Researcher: The target is the bacterial Transposase IS200-like domain-containing protein.

Target sequence: MAQKAYSLSHTKWMCKYHVVFTPKYRRKVIYNQIRSDLGEIFRKLCQYKGIEIIEGHLMPDHVHMLLAIPPKYSVSSVMGYLKGKSSLMVFDKHANMKYKFGNRKFWAEGYYVSTVGLNEATIAKYIREQEKADIAIDRLSVKEYEDPFGRGPGRK

Starting binder: ETEGQVVDDDDGDDRVTATPTLRYDPASREYVAVFEVGGERYVARGRTEGQMIVLALLVFAVAKRRVKARRRAQ

Co-folded model of the target and the binder:
Amino acid sequence: MAQKAYSLSHTKWMCKYHVVFTPKYRRKVIYNQIRSDLGEIFRKLCQYKGIEIIEGHLMPDHVHMLLAIPPKYSVSSVMGYLKGKSSLMVFDKHANMKYKFGNRKFWAEGYYVSTVGLNEATIAKYIREQEKADIAIDRLSVKEYEDPFGRGPGRK
Amino acid sequence: ETEGQVVDDDDGDDRVTATPTLRYDPASREYVAVFEVGGERYVARGRTEGQMIVLALLVFAVAKRRVKARRRAQ
């Protein structure tokens, strides 16, 4: 019922978003200490702004998060804050990574965002299942011919 | 259900966004994102939805630069 669905949305009073972003050049660097550090960094940054991480998975080459964001913040401002601050903080802890990234940002430009409503449980399950599937695919190795410009670019 | 957007980090008036159509192709066993930016169609494929989304972000970065370059040439 539309009134119940709106009421369920309002009882949370926070907007919920599934977000995905990736290291610059799709580098596979989010593992071991960097993965641990980024997890702690995102927890701290979100806690400071009252943003709840409902579900999150850090893959070697990307981040999935389901975030509850207070209504006073736009998703664009939150993403700028999270990506910008975490880039600086990870480079502070891992100076050799800054060089490897050409003294540029840790994260690639842009992000994927979808709004979450009646599909929250499905999206949370999806995020968990994507981690498992991505790990399985990663064990098979990324081959050089899986170039985004050769396989993915949509001008073809 | 994943109706979403790929979004430029830039908050300016020239921000570029796209709303990809996401589907699973059982014949190829791939997740497929199709979207349009600046009147041009783009496709990204991946064995997982996460990989497909990551590739869509990379394709979008290229598409966005093309659109902004065309705007500056006008």

Modeller: All structures and binding effects here are computed predictions, not laboratory measurements.

Researcher: The first trial is V6→L + G50→Y. Binder strand residue V6 rests on target Y112, and G50, in the binder's helix, makes a backbone hydrogen bond to target Q130. Does this variant hold on more tightly?

Modeller: Seemingly yes, with a large predicted gain, so both replacements carry forward. L6 still meets Y112, while Y50 hydrogen-bonds to target H18 and lies against H18, V20, H62, H64 and Q130. The ring probably fills space that glycine leaves empty, though L6 may contribute.

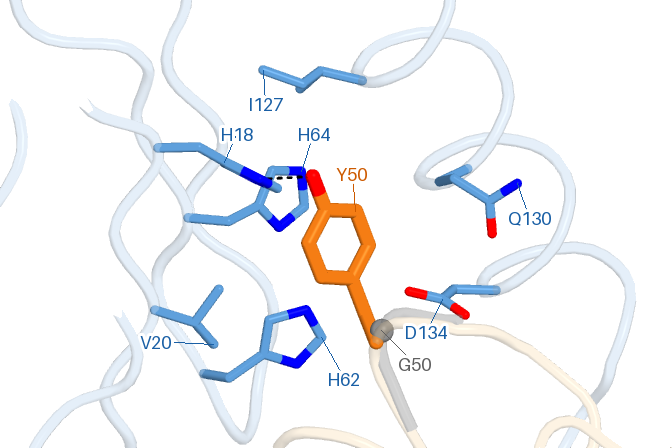
G50→Y, with the old residue gray, the new orange, and target residues including H18, H62 and H64 blue. These views use one predicted model apiece and draw its polar contacts as dashes; the text follows the consensus of the predictions, so the two can differ.

Researcher: Binder T2 grazes target S114 and V116, L6 contacts target Y112, and E49 hydrogen-bonds to target Y126. Does T2→V + L6→I + E49→D make a better binder?

Modeller: No, a far worse one in the prediction. The binder shifts, V2 has no lasting contact, I6 only brushes the target, and D49 meets target L118 instead. Aspartate may be too short to reach Y126, and isoleucine may fit Y112 less well.

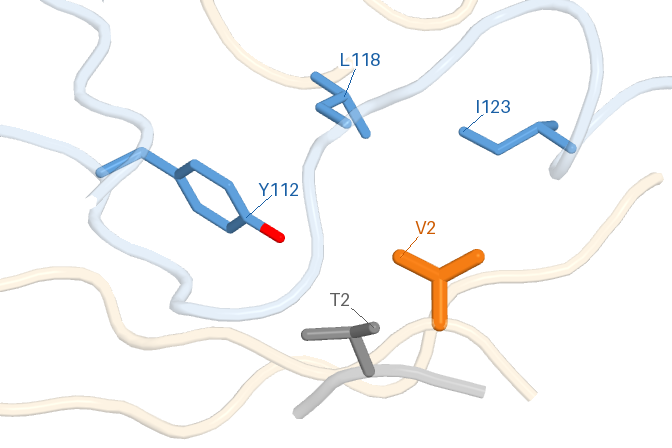
T2→V, with the old binder overlaid on the new pose, and target Y112, L118 and I123.

Researcher: Binder T48 and E49 hydrogen-bond to target D134 and Y126 respectively, and helix residue V54 nestles against target T22, R26 and H62. Would T48→Q + E49→T + V54→Q tighten or loosen the grip?

Modeller: Loosen it, as modelled. The pose moves and Q48 lets go of D134. T49 hydrogen-bonds to the target's L118 backbone, and Q54 to its T22 and D61 backbone. These bonds apparently do not repay the loss of the original bonds and valine's packing.

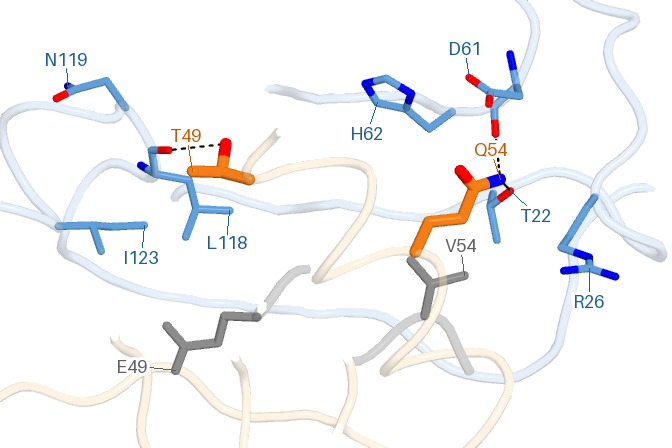
V54→Q and E49→T, with target T22, D61, L118 and I123.

Researcher: Binder E30 and Y42 have no stable target partners, while helix residue L57 leans on target Y111 and Y112. Is E30→K + Y42→F + L57→F an improvement or a regression over the best design so far?

Modeller: A large predicted regression. No reliable bound arrangement emerges, so there are no contacts to interpret. Phenylalanine might crowd the target's tyrosines, but the two strand replacements could also matter.

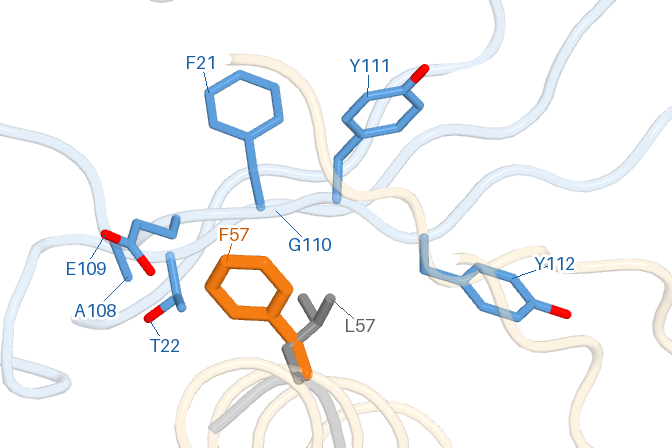
L57→F overlaid on the earlier pose, with target F21, Y111 and Y112.

Researcher: Binder R41 has no regular contact, L55 skims target R26, and L57 sits against target Y111 and Y112. Tell me whether R41→G + L55→I + L57→M leaves binding better or worse.

Modeller: Much worse, by prediction. I55 reaches target Y145 and M57 touches target V20, F21, Y111 and Y112, so the contacts do not explain it. Glycine may destabilize the binder's strand, and isoleucine generally suits a helix less than leucine does.

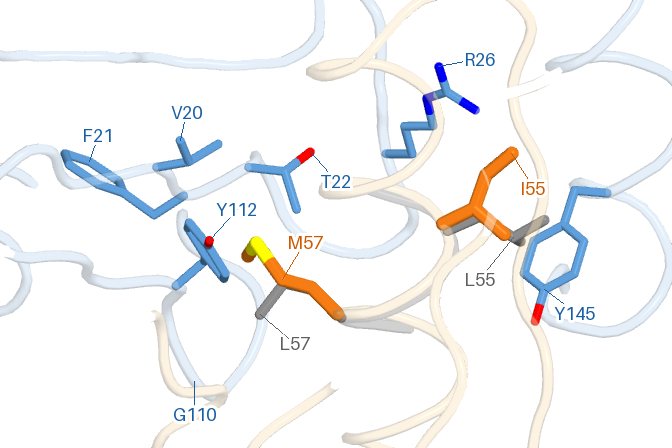
L57→M and L55→I, with target V20, F21, Y112 and Y145.

Researcher: Binder V54 contacts target T22, R26 and H62, and K64 forms a salt bridge with target E109. Will V54→F + K64→A let the binder engage more strongly?

Modeller: No, it is expected to engage far less strongly. The binder repositions, and F54 keeps T22 and H62 but loses R26. Binder positions 64 and 65 lose their bridges to E109, and I53 leaves target V20. An oversized ring, lost charge pairing or both could be responsible.

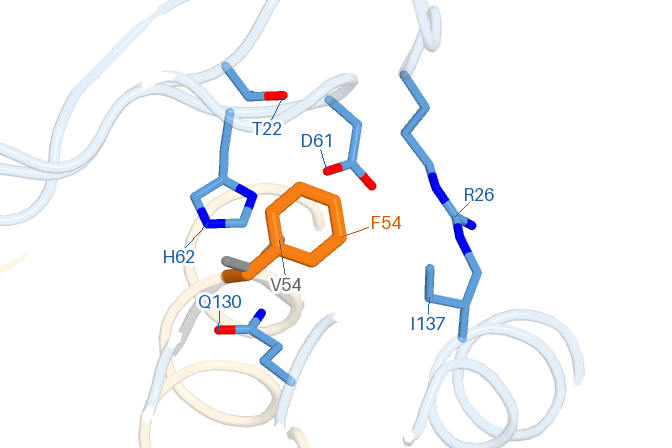
V54→F, with the old binder overlaid on the new pose, and target T22, R26 and H62.

Researcher: Binder V7 lies against target Y111, their backbones hydrogen-bonded, while R45 has no persistent contact. Does the V7→Y + R45→I variant hold on more tightly?

Modeller: Seemingly not; its modelled grip loosens greatly. Y7 keeps the backbone bond and also touches target V113, while I45 stays unengaged. The pose shifts, perhaps to accommodate the larger ring, but the contacts give no clear cause.

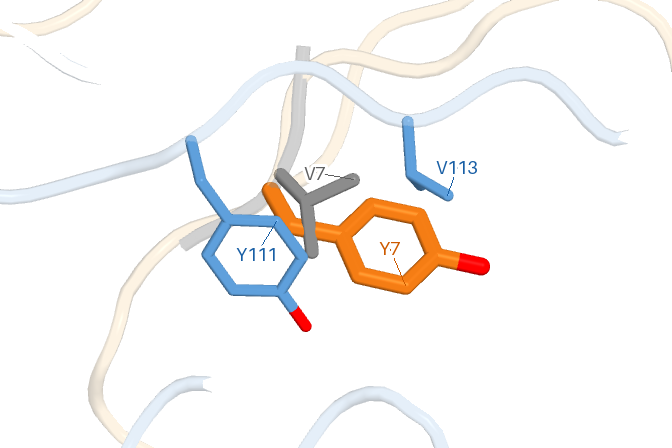
V7→Y, with target Y111 and V113.

Researcher: Binder loop residue R47 rests on target I137, and Q51 lightly brushes target R26, D134 and I137. Does R47→T + Q51→M make a better binder?

Modeller: No, a worse one, as computed. T47 loses I137, M51 only grazes target R26 and D61, and binder D9 stops packing against target G110. Threonine probably lacks arginine's reach, and methionine seems to offer little in return.

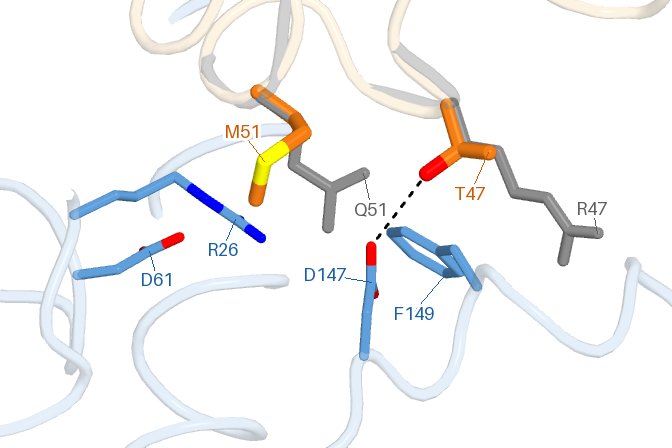
Q51→M and R47→T, with the old binder overlaid on the new pose, and target R26, D61, D147 and F149.

Researcher: Binder loop residue D10 has no settled contact, and L55 hardly reaches target R26. Would D10→A + L55→N tighten or loosen the grip?

Modeller: Tighten it, the prediction says, and both replacements are kept. N55 hydrogen-bonds to R26, while A10 remains unengaged. A polar amide plausibly suits this charged neighbour better than leucine, although removing the charge at binder position 10 may also help.

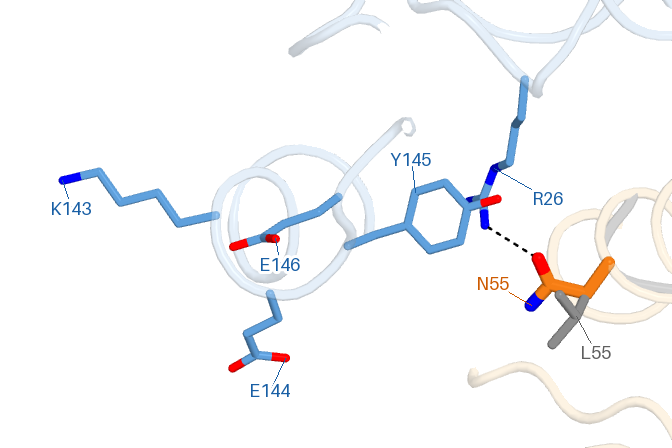
L55→N, with target R26 and Y145.

Researcher: Binder E3 skims target S114, R47 now has no stable partner, and L57 fits against target V20, Y111 and Y112. Is E3→L + R47→I + L57→W an improvement or a regression?

Modeller: A severe predicted regression, without a trustworthy pose. Tryptophan may be too bulky here. Phenylalanine, methionine and tryptophan at 57 all accompany large losses, suggesting that leucine's shape matters, though none is tested alone.

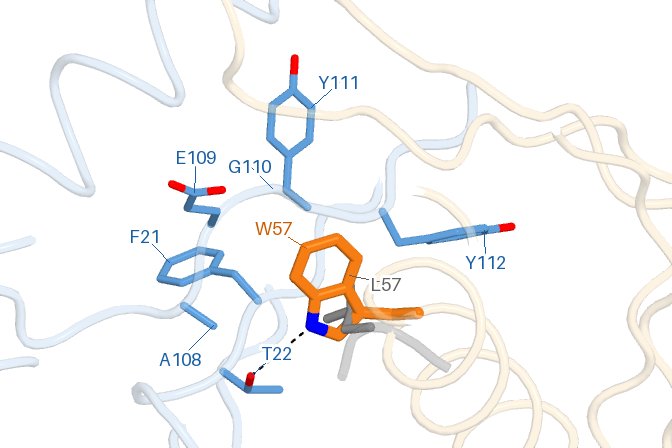
L57→W, with target F21, Y111 and Y112.

Researcher: Binder Y50 hydrogen-bonds to target H18 and H64 and also contacts V20, H62 and Q130, while L58 lies along target R26. Tell me whether Y50→D + L58→R leaves binding better or worse than the best design so far.

Modeller: Neither; predicted binding looks about equal, and the pair is not kept. D50 hydrogen-bonds to H62 and H64, and R58 still lies along R26. The histidine bonds may offset both the lost ring and the like charges, with D50 near target D134 and R58 near R26.

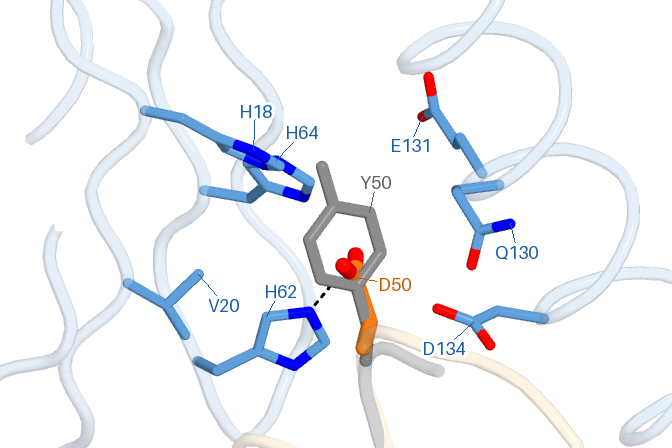
Y50→D, with target H18, H62, H64 and D134.

Researcher: Binder strand residue P20 just reaches target Y112, Y31 has no lasting contact, and L58 rests on target R26. Will P20→V + Y31→W + L58→D let the binder engage more strongly?

Modeller: Yes, more strongly in the model, and all three carry forward. D58 forms a salt bridge with R26, binder V20 and L22 settle against Y112, and W31 stays unengaged. Charge pairing and a strand-friendly valine may outweigh binder L57 losing Y112 and R65 losing its bridge to target E109.

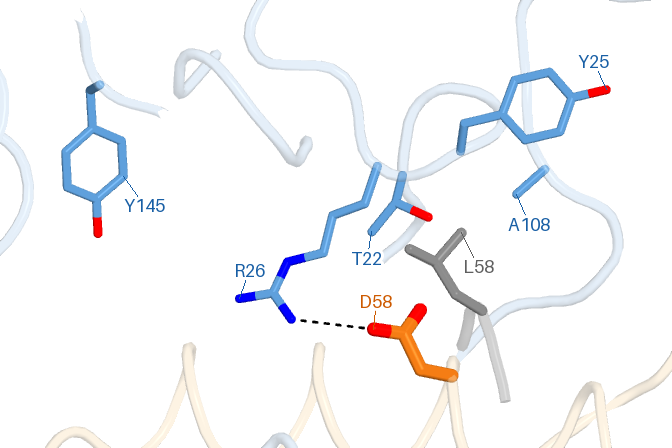
L58→D, with target T22, Y25 and R26.

Researcher: Binder L6 touches target Y112, while Y50 hydrogen-bonds to target H18 and contacts the target's V20 and H64. Does the L6→I + Y50→R variant hold on more tightly?

Modeller: Seemingly not; its predicted grip loosens. R50 hydrogen-bonds to target H64 and Q130 but leaves target H18 and V20. I6 keeps Y112, though binder V20 loses it. Arginine may suit the histidine cluster less well, but I6 also appears in an earlier loss.

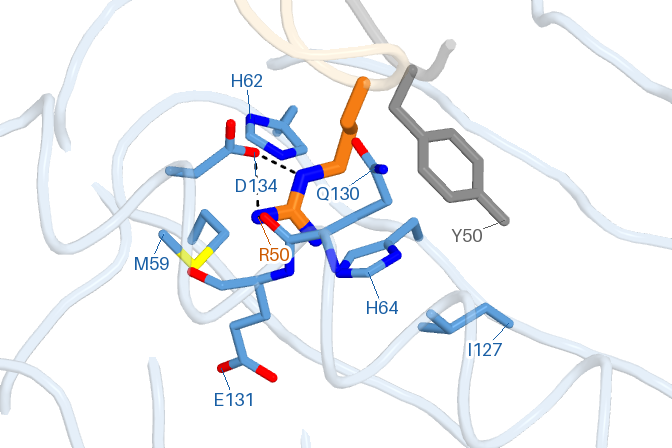
Y50→R, with target H62, H64, Q130 and D134.

Researcher: Binder strand residues T2 and R45 make no consistent target contact. Does T2→N + R45→K make a better binder?

Modeller: No, it is predicted to be no different, so neither is kept. N2 and K45 also stay unengaged, which probably explains why these mild replacements are tolerated.

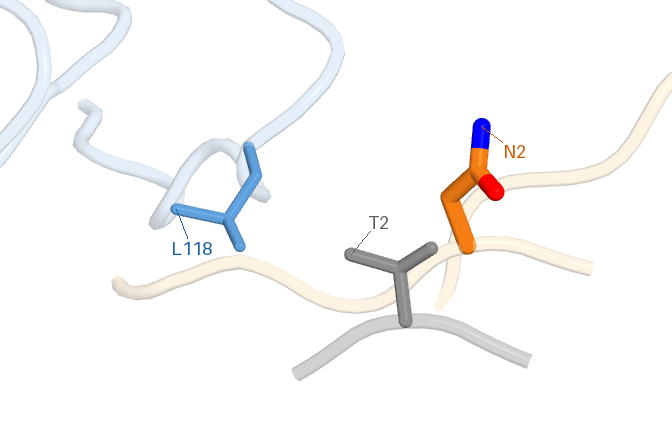
T2→N, with target L118.

Researcher: Binder Q5 pairs backbones with target V113, while Q51 and N55 hydrogen-bond to target R26. Would Q5→E + Q51→E + N55→R tighten or loosen the grip?

Modeller: Neither, going by the prediction, so the design stays unchanged. E5 keeps the backbone bond, which needs no particular side chain. E51 disengages and R55 puts a positive charge near R26, so the hydrogen bonds to R26 look dispensable.

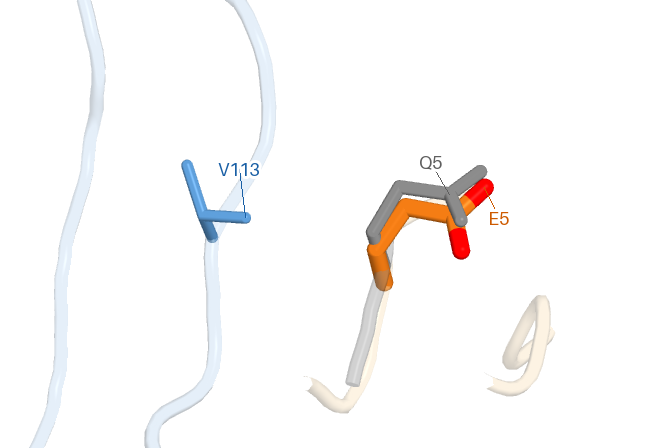
Q5→E, with target V113.

Researcher: Binder D11, in a loop, and E40, in a strand, lack stable target partners. Is D11→P + E40→R an improvement or a regression?

Modeller: Neither; its computed binding is on par, and it is not adopted. P11 grazes target E109, R40 stays unengaged, and binder D9 moves its packing from E109 to target Y111, apparently an even trade.

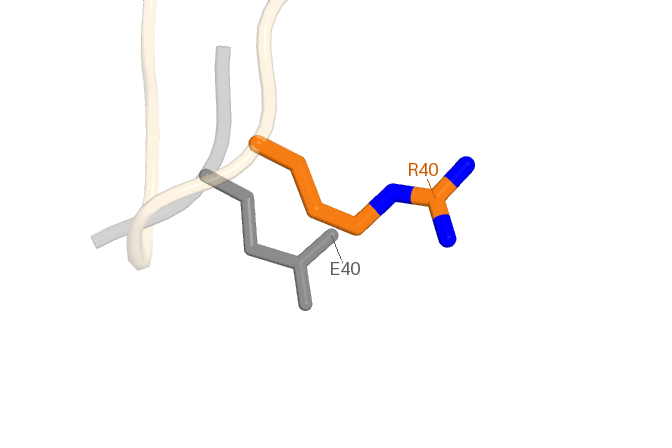
E40→R, with no target residue close enough to draw.

Researcher: Binder N55 hydrogen-bonds to target R26, and K64 bridges to target E109. Tell me whether N55→R + K64→R leaves binding better or worse.

Modeller: Neither; modelled binding looks about equal, and the pair is left out. R55 sits near the like-charged R26, and R64 only brushes target E109 and G110. Neither lost interaction seems essential, so position 55 may benefit more from polarity than from a specific bond.

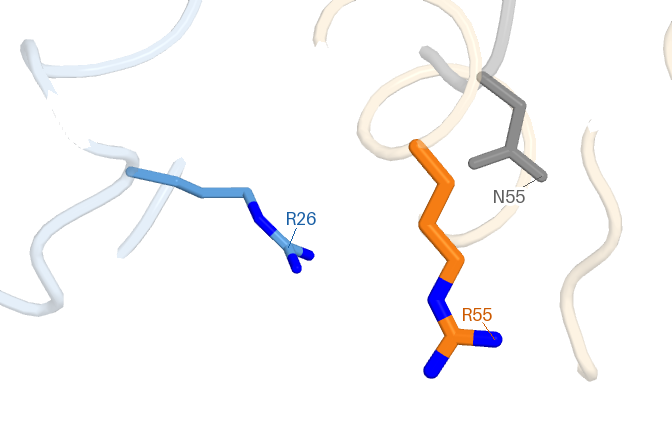
N55→R, with target R26.

Researcher: Which design is best overall?

Modeller: The one carrying V6→L + D10→A + P20→V + Y31→W + G50→Y + L55→N + L58→D. It is predicted to bind far better than the start, with a confidently modelled interface.

Its sequence: ETEGQLVDDADGDDRVTATVTLRYDPASREWVAVFEVGGERYVARGRTEYQMIVNALDVFAVAKRRVKARRRAQ

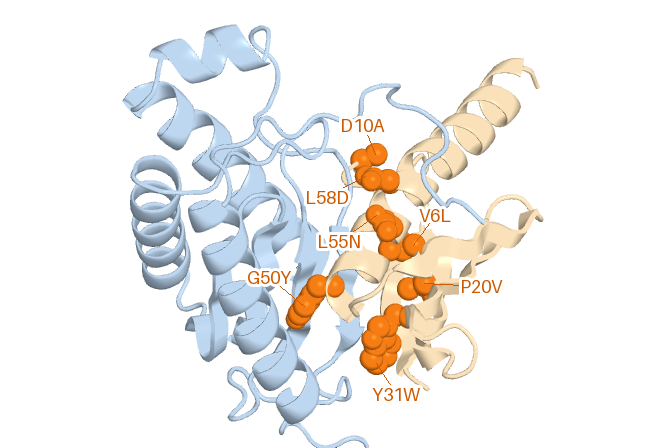
The final complex, with the target pale blue, the binder pale orange and side chains that differ from the start as orange spheres.

Researcher: What does this target want from a binder?

Modeller: The predictions favor a strand whose positions 5 and 7 pair backbones with target V113 and Y111, followed by D9 bridging to target K83. Hydrophobic binder residues L6, V20, L22 and I53 gather around target Y112.

Along the binder's helix, they favor tyrosine at 50 among the target's histidines, though aspartate appears tolerable. Compact V54 suits target T22 and H62, and L57 suits target V20 and Y111. Near target R26, they favor a polar residue at 55 and aspartate at 58, although arginine is tolerated at either.

They argue against aromatic bulk at binder positions 7, 54 and 57, glutamine at 54, methionine at 57, arginine at 50, isoleucine at 6, and shortening R47 or E49. Because every trial combines replacements, each of these single-position preferences remains an inference.